# Nanobody variants against a Physalacriaceae L-dopachrome isomerase

Target, L-dopachrome isomerase: MPTLEIKTNAPIADVNAFASQFSQEAARILEKPEAVFSILVTPVPTMLFAGTPDPTFSMSVTCLDTLSPEKNIVYSKELFAFVEKSLGIMNNRGYITFLDPGRPNLGLHSTTFASMFGDS

Starting nanobody: QWQLVESGGGLVQAGGSLRLSCTASGFTGSLEAMGWYRQTAGNEREWVAYIYTRGPPLYADSVKGRFTISRDNAKNTVYLQMNSLKPEDTAVYYCTALIKDDDGLEKLYWGQGTPVTVSS

The site centred on the target loop from E31 to V36, which met the nanobody's framework, CDR2 and CDR3. CDR2 also reached target M1, H109, M116 and F117, while CDR3 extended to target D65, T66 and K71. Numbering is sequential along each chain, with no antibody scheme.

Each trial applied one or two replacements to the parent sequence, meaning the best design up to that point. All structures and changes in binding were computed, and none was measured.

## CDR1 and the CDR3 contact with target T66 and K71

Trial 1 made the replacements S30K and L31I in CDR1, where neither original residue had steady contact with the target. The variant ranked better and became the parent sequence. The new residues made no steady contact either, and binder E106 lost a backbone hydrogen bond to target K32, so the contacts did not explain the gain.

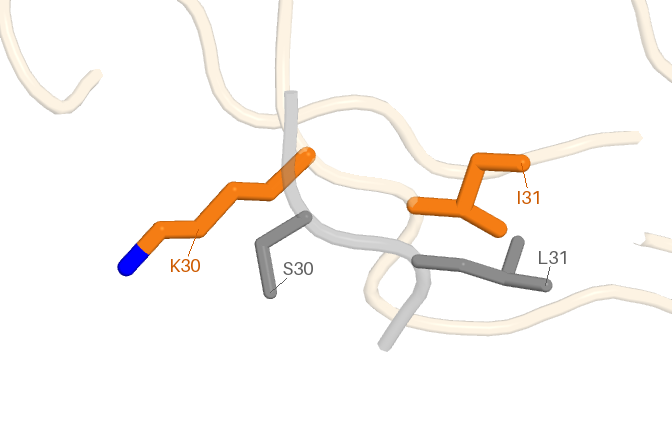
S30K and L31I, with old side chains gray and new ones orange; target residues, blue in other close-ups, are too distant to appear. Throughout, dashed lines are the polar contacts of just the one model drawn; some don't hold up in repeat predictions, and the text doesn't count them.

Trial 2 put L105F into CDR3, where the leucine lay against target T66 and K71. Predicted affinity fell. The phenylalanine kept those neighbours and added target S68, and binder E106 regained its bond to target K32. Despite the added contact, a rigid ring may have fitted this surface less well than leucine.

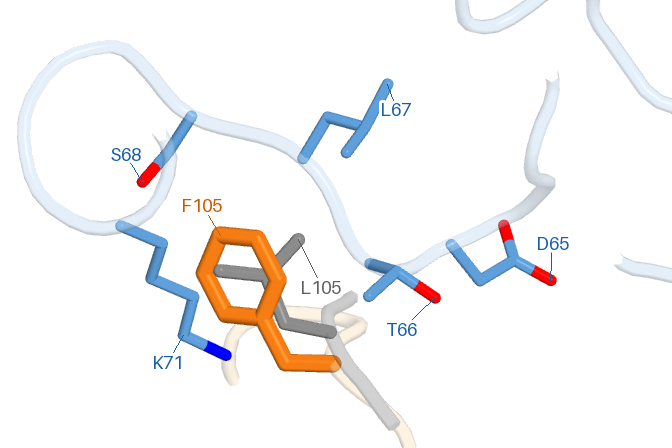
L105F beside target T66, S68 and K71.

Trial 3 changed the same leucine with L105R and added P56L, at a CDR2 proline resting on target H109. This ranked far worse, and the nanobody could not be placed with confidence. Arginine may have been repelled by target K71, although losing the proline's constraint on CDR2 could also have mattered.

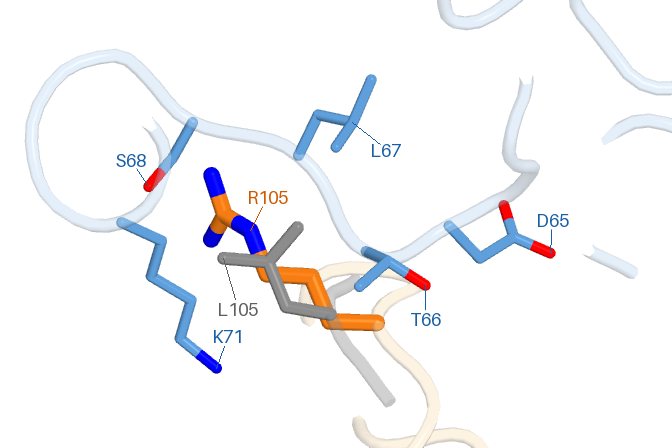
L105R with target D65 through S68 and K71.

In trial 4, L105H came with K107I. The leucine had touched target T66 and K71, and the lysine had formed a salt bridge with target E31. The result was a far poorer predicted binder with no reliable binding geometry. Isoleucine could not form that bridge, and histidine made a hydrophobic contact more polar; either might have been responsible.

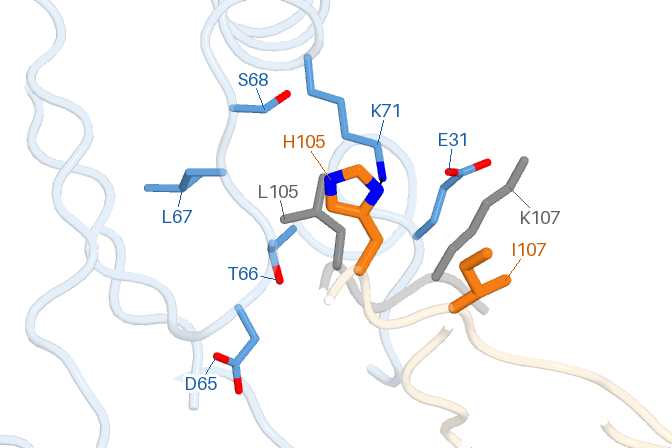
L105H and K107I near target E31, T66 and K71.

## CDR2 and CDR3 around target K32 to V36

Trial 5 combined Y50L and E106S. The tyrosine sat against target P33, while the glutamate made salt bridges to target K32 and R103 and a main-chain hydrogen bond with target D65. Predicted affinity fell sharply, leaving no dependable model of the complex. The loss of ring packing, of charge pairing, or of both was a plausible cause.

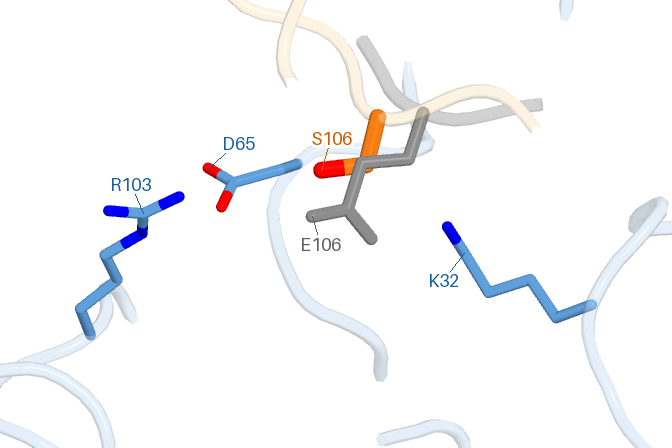
E106S among target K32, D65 and R103.

Trial 6, Y52F, removed the hydroxyl from a CDR2 ring that contacted target M1, V36 and F117. The variant ranked far better and was carried forward. In this model F52 retained only the contact with target V36, so added packing was not the evident cause. Probably this largely nonpolar patch suited a ring with no hydroxyl to strip of water.

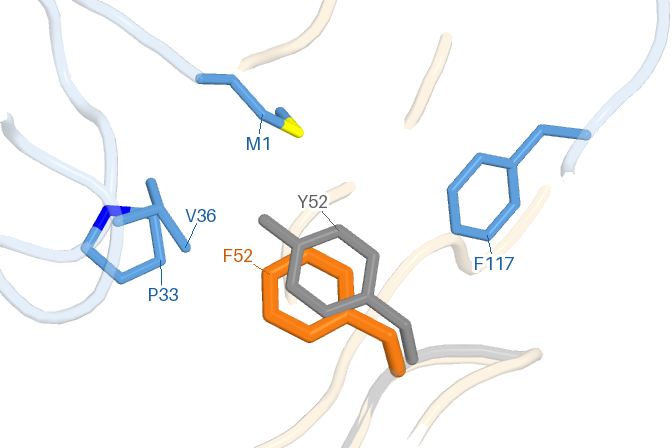
Y52F with target M1, P33, V36 and F117.

Trial 7 introduced L58E at a CDR2 leucine that leaned on target A35. It ranked far worse, and the nanobody's placement became uncertain. A carboxylate beside an alanine methyl group would have gained little to offset its lost hydration, which may explain the result.

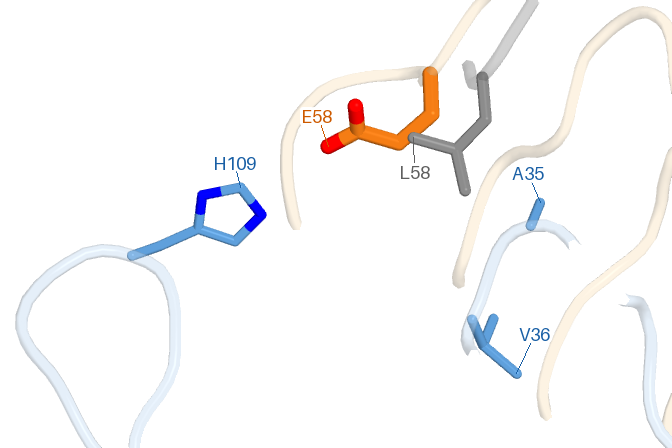
L58E near target A35, V36 and H109.

## CDR2 from target P33 to M116 and F117

Trial 8 paired R54K with I99A. The arginine hydrogen-bonded to the backbone of target M116 and lay against target F117; the CDR3 isoleucine had no lasting target contact. Predicted affinity rose, and both replacements entered the parent sequence. K54 packed against target M116 and F117, while A99 stayed out of steady contact. Binder D101 gained a salt bridge to target K71 as binder K100 lost its bridge to target D65. That suggested a shift in CDR3, but neither replacement could be credited alone.

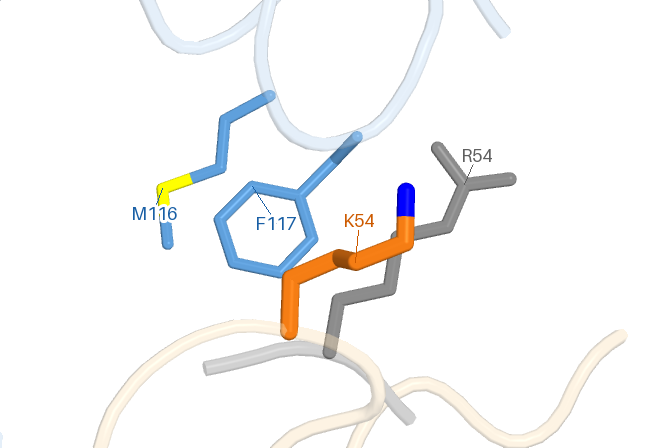
R54K beside target M116 and F117.

Trial 9 used Y50I to exchange the ring on target P33 for a branched aliphatic side chain. This was a poorer predicted binder. Isoleucine still touched the proline, so the difference probably lay in the kind of contact, since aromatic faces stack well on proline rings.

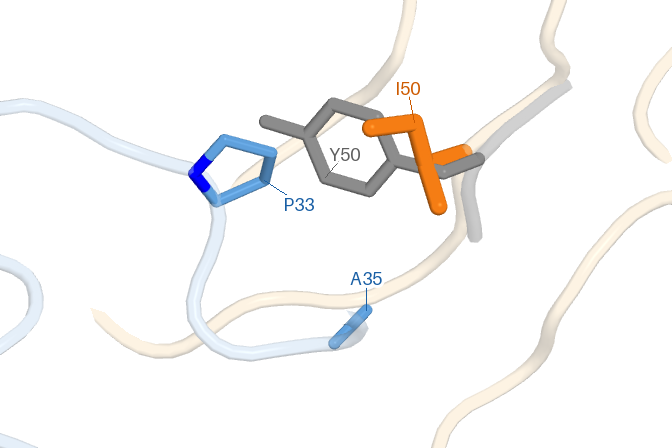
Y50I with target P33 and A35.

Trial 10 made K54L and P56S, at the lysine lying on target M116 and F117 and the proline that now only grazed target H109. The pair ranked far worse. L54 reached only target F117, S56 had no steady partner, and binder K107 lost its salt bridge to target E31. This edge of the interface may have loosened through either replacement.

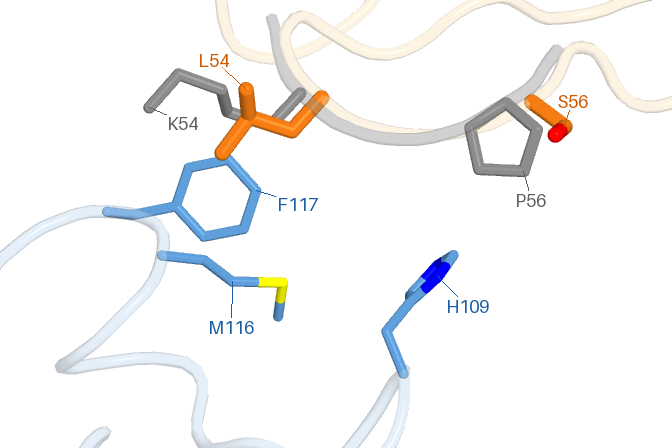
K54L and P56S near target H109, M116 and F117.

Trial 11 combined Y50L, at the ring on target P33, with T53S, at a threonine that brushed target F117. Predicted affinity fell. L50 contacted target P33 and A35, and S53 remained marginal. Binder K54 left target F117 and hydrogen-bonded to the backbone of target M116. The outcome fitted a preference for a ring at position 50, though T53S may have contributed.

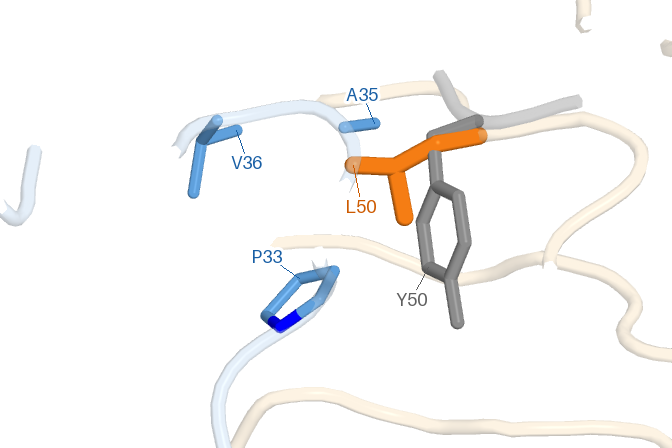
Y50L beside target P33, A35 and V36.

## The leucines of CDR3 and CDR2

Trial 12 brought together K54G and L108F. The lysine had contacted target M116 and F117; the leucine lay along target E31, K32 and P33, sharing a main-chain hydrogen bond with that glutamate. The variant was a far poorer predicted binder, with no trustworthy docked arrangement. Phenylalanine may have crowded the target loop, or glycine may have cost CDR2 its packing and rigidity.

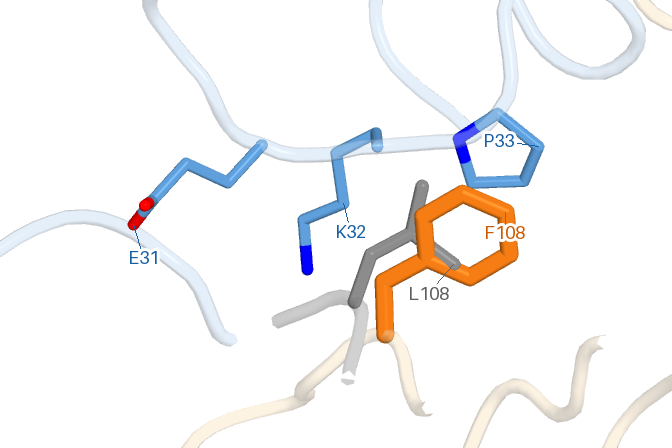
L108F with target E31, K32 and P33.

In trial 13 the replacements were L98H and L105V. Binder L98 lightly touched target K32 and P33, and L105 rested on target D65, T66 and K71. Predicted affinity fell steeply, and new contacts could not be assigned. Valine may have been too short, or histidine too polar at the base of CDR3.

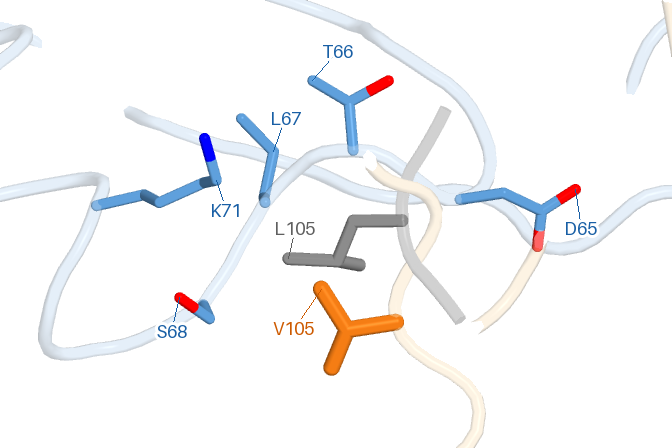
L105V near target D65, T66 and K71.

Trial 14 tried K54M, at the contact with target M116 and F117, together with L108W, at the contact with target E31 through P33. It ranked far worse and gave no convincing placement. As in trial 12, a bulky ring at position 108 was a plausible cause, but again the lysine had changed too.

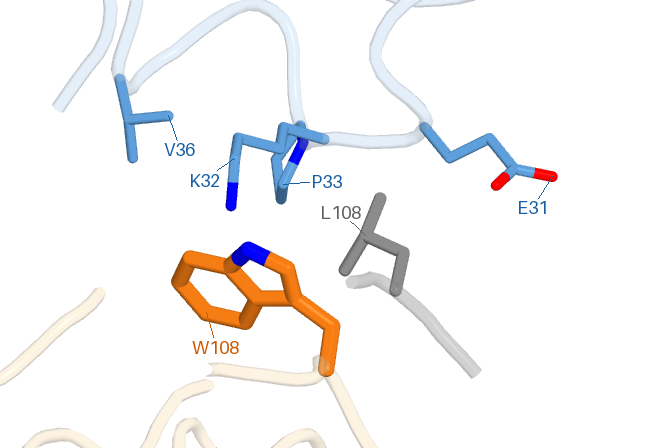
L108W with target E31, K32, P33 and V36.

Trial 15 made L58Y, at a leucine that by then only skimmed target A35 and V36. The variant ranked worse. Tyrosine made glancing contact with target A35 and H109. Binder K54 traded its packing on target F117 for a bond to the backbone of target M116, and binder K107 lost its bridge to target E31. The larger ring may have nudged the nanobody without adding useful packing.

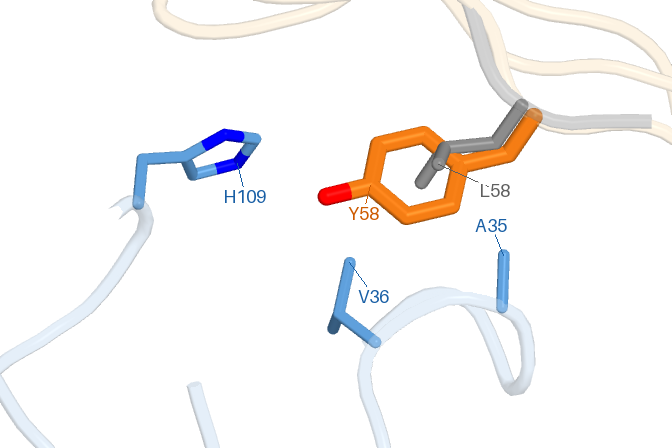
L58Y beside target A35, V36 and H109.

## Packing and charge at target K32 and P33

Trial 16 joined Y50V with L108K. Both old side chains touched target P33, and the leucine also met target E31 and K32. Predicted affinity fell a long way, and the binding mode was unresolved. Valine would have covered less of the proline, while lysine may have placed an unfavorable charge near target K32.

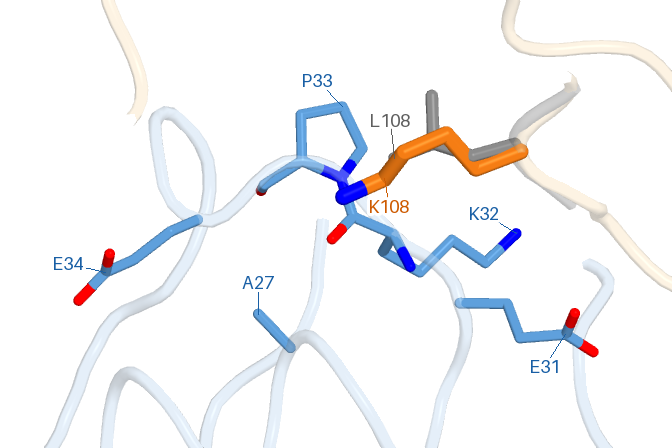
L108K, with the variant laid onto the earlier design's pose, near target A27 and E31 through E34.

Trial 17, E106G, removed the side chain that paired with target K32 and R103 while lying against the like-charged target D65. The variant was a poorer predicted binder. Glycine kept the backbone hydrogen bonds to target K32 and D65, but the salt bridges went, as did the bridge from binder K107 to target E31. Binder E32 now paired with target R103, close to target D65, and binder K54 bonded to the backbone of target M116. The bridges of E106 apparently outweighed the nearby repulsion.

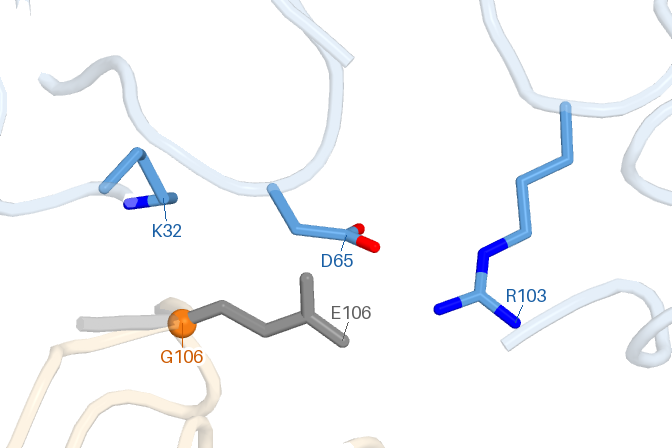
E106G among target K32, D65 and R103.

Trial 18 combined Y50M, at the ring on target P33, with L98Y, at the leucine on the fringe of target K32 and P33. It ranked far worse, and the model was too uncertain to show contacts. Lost stacking at position 50 or crowding at position 98 could each have contributed.

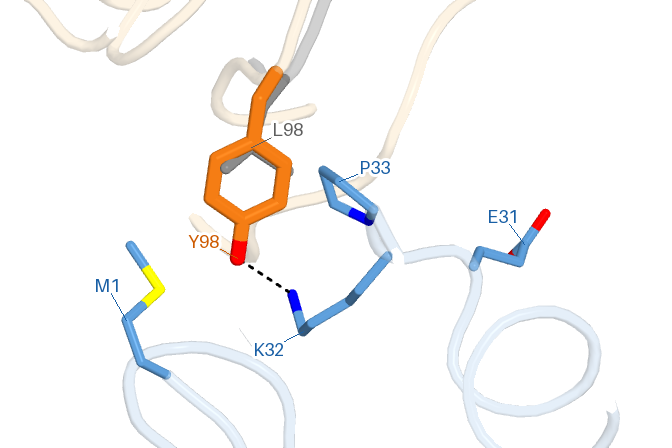
L98Y near target M1, E31, K32 and P33.

## The whole interface

The best design was the parent sequence from trial 8, carrying S30K, L31I, Y52F, R54K and I99A. It ranked far better than the start, and its interface was predicted with confidence.

Final nanobody: QWQLVESGGGLVQAGGSLRLSCTASGFTGKIEAMGWYRQTAGNEREWVAYIFTKGPPLYADSVKGRFTISRDNAKNTVYLQMNSLKPEDTAVYYCTALAKDDDGLEKLYWGQGTPVTVSS

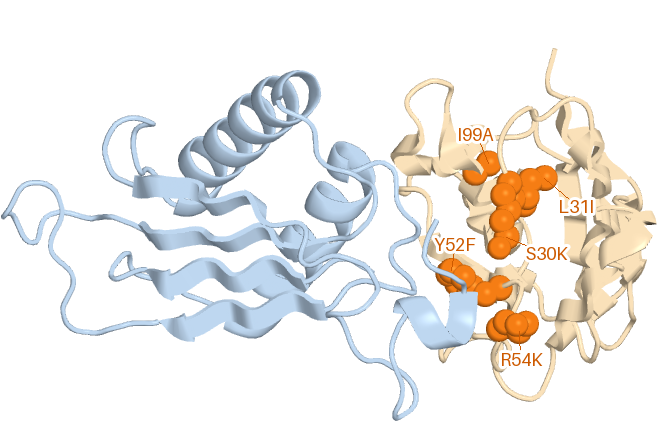
The final complex, with the target pale blue, the binder pale orange and the side chains that differ from the start as orange spheres.

The predictions favored a nonpolar cover for the target loop from E31 to V36. That meant tyrosine at binder position 50 on target P33, leucine at 108 along target E31 through P33, and phenylalanine at 52, which in the final model touched target M1, V36 and F117. Y52F was the only improvement isolated to a single replacement. Framework Y37 bonded to the backbone of target E34 and W47 lay on target E34 and A35, but neither was varied.

Around this core, the models favored glutamate at binder position 106 for target K32 and R103, and leucine at 58 and 105. They also placed binder K107 with target E31, binder D101 with target K71, and binder K54 across target M116 and F117, although none of these was tested alone.

The predictions argued most directly against isoleucine at 50, a hydroxyl on the ring at 52, glutamate or tyrosine at 58, phenylalanine at 105 and removal of the side chain at 106. Large rings or a positive charge at 108 also looked worth avoiding, with less certainty because each came with a second replacement.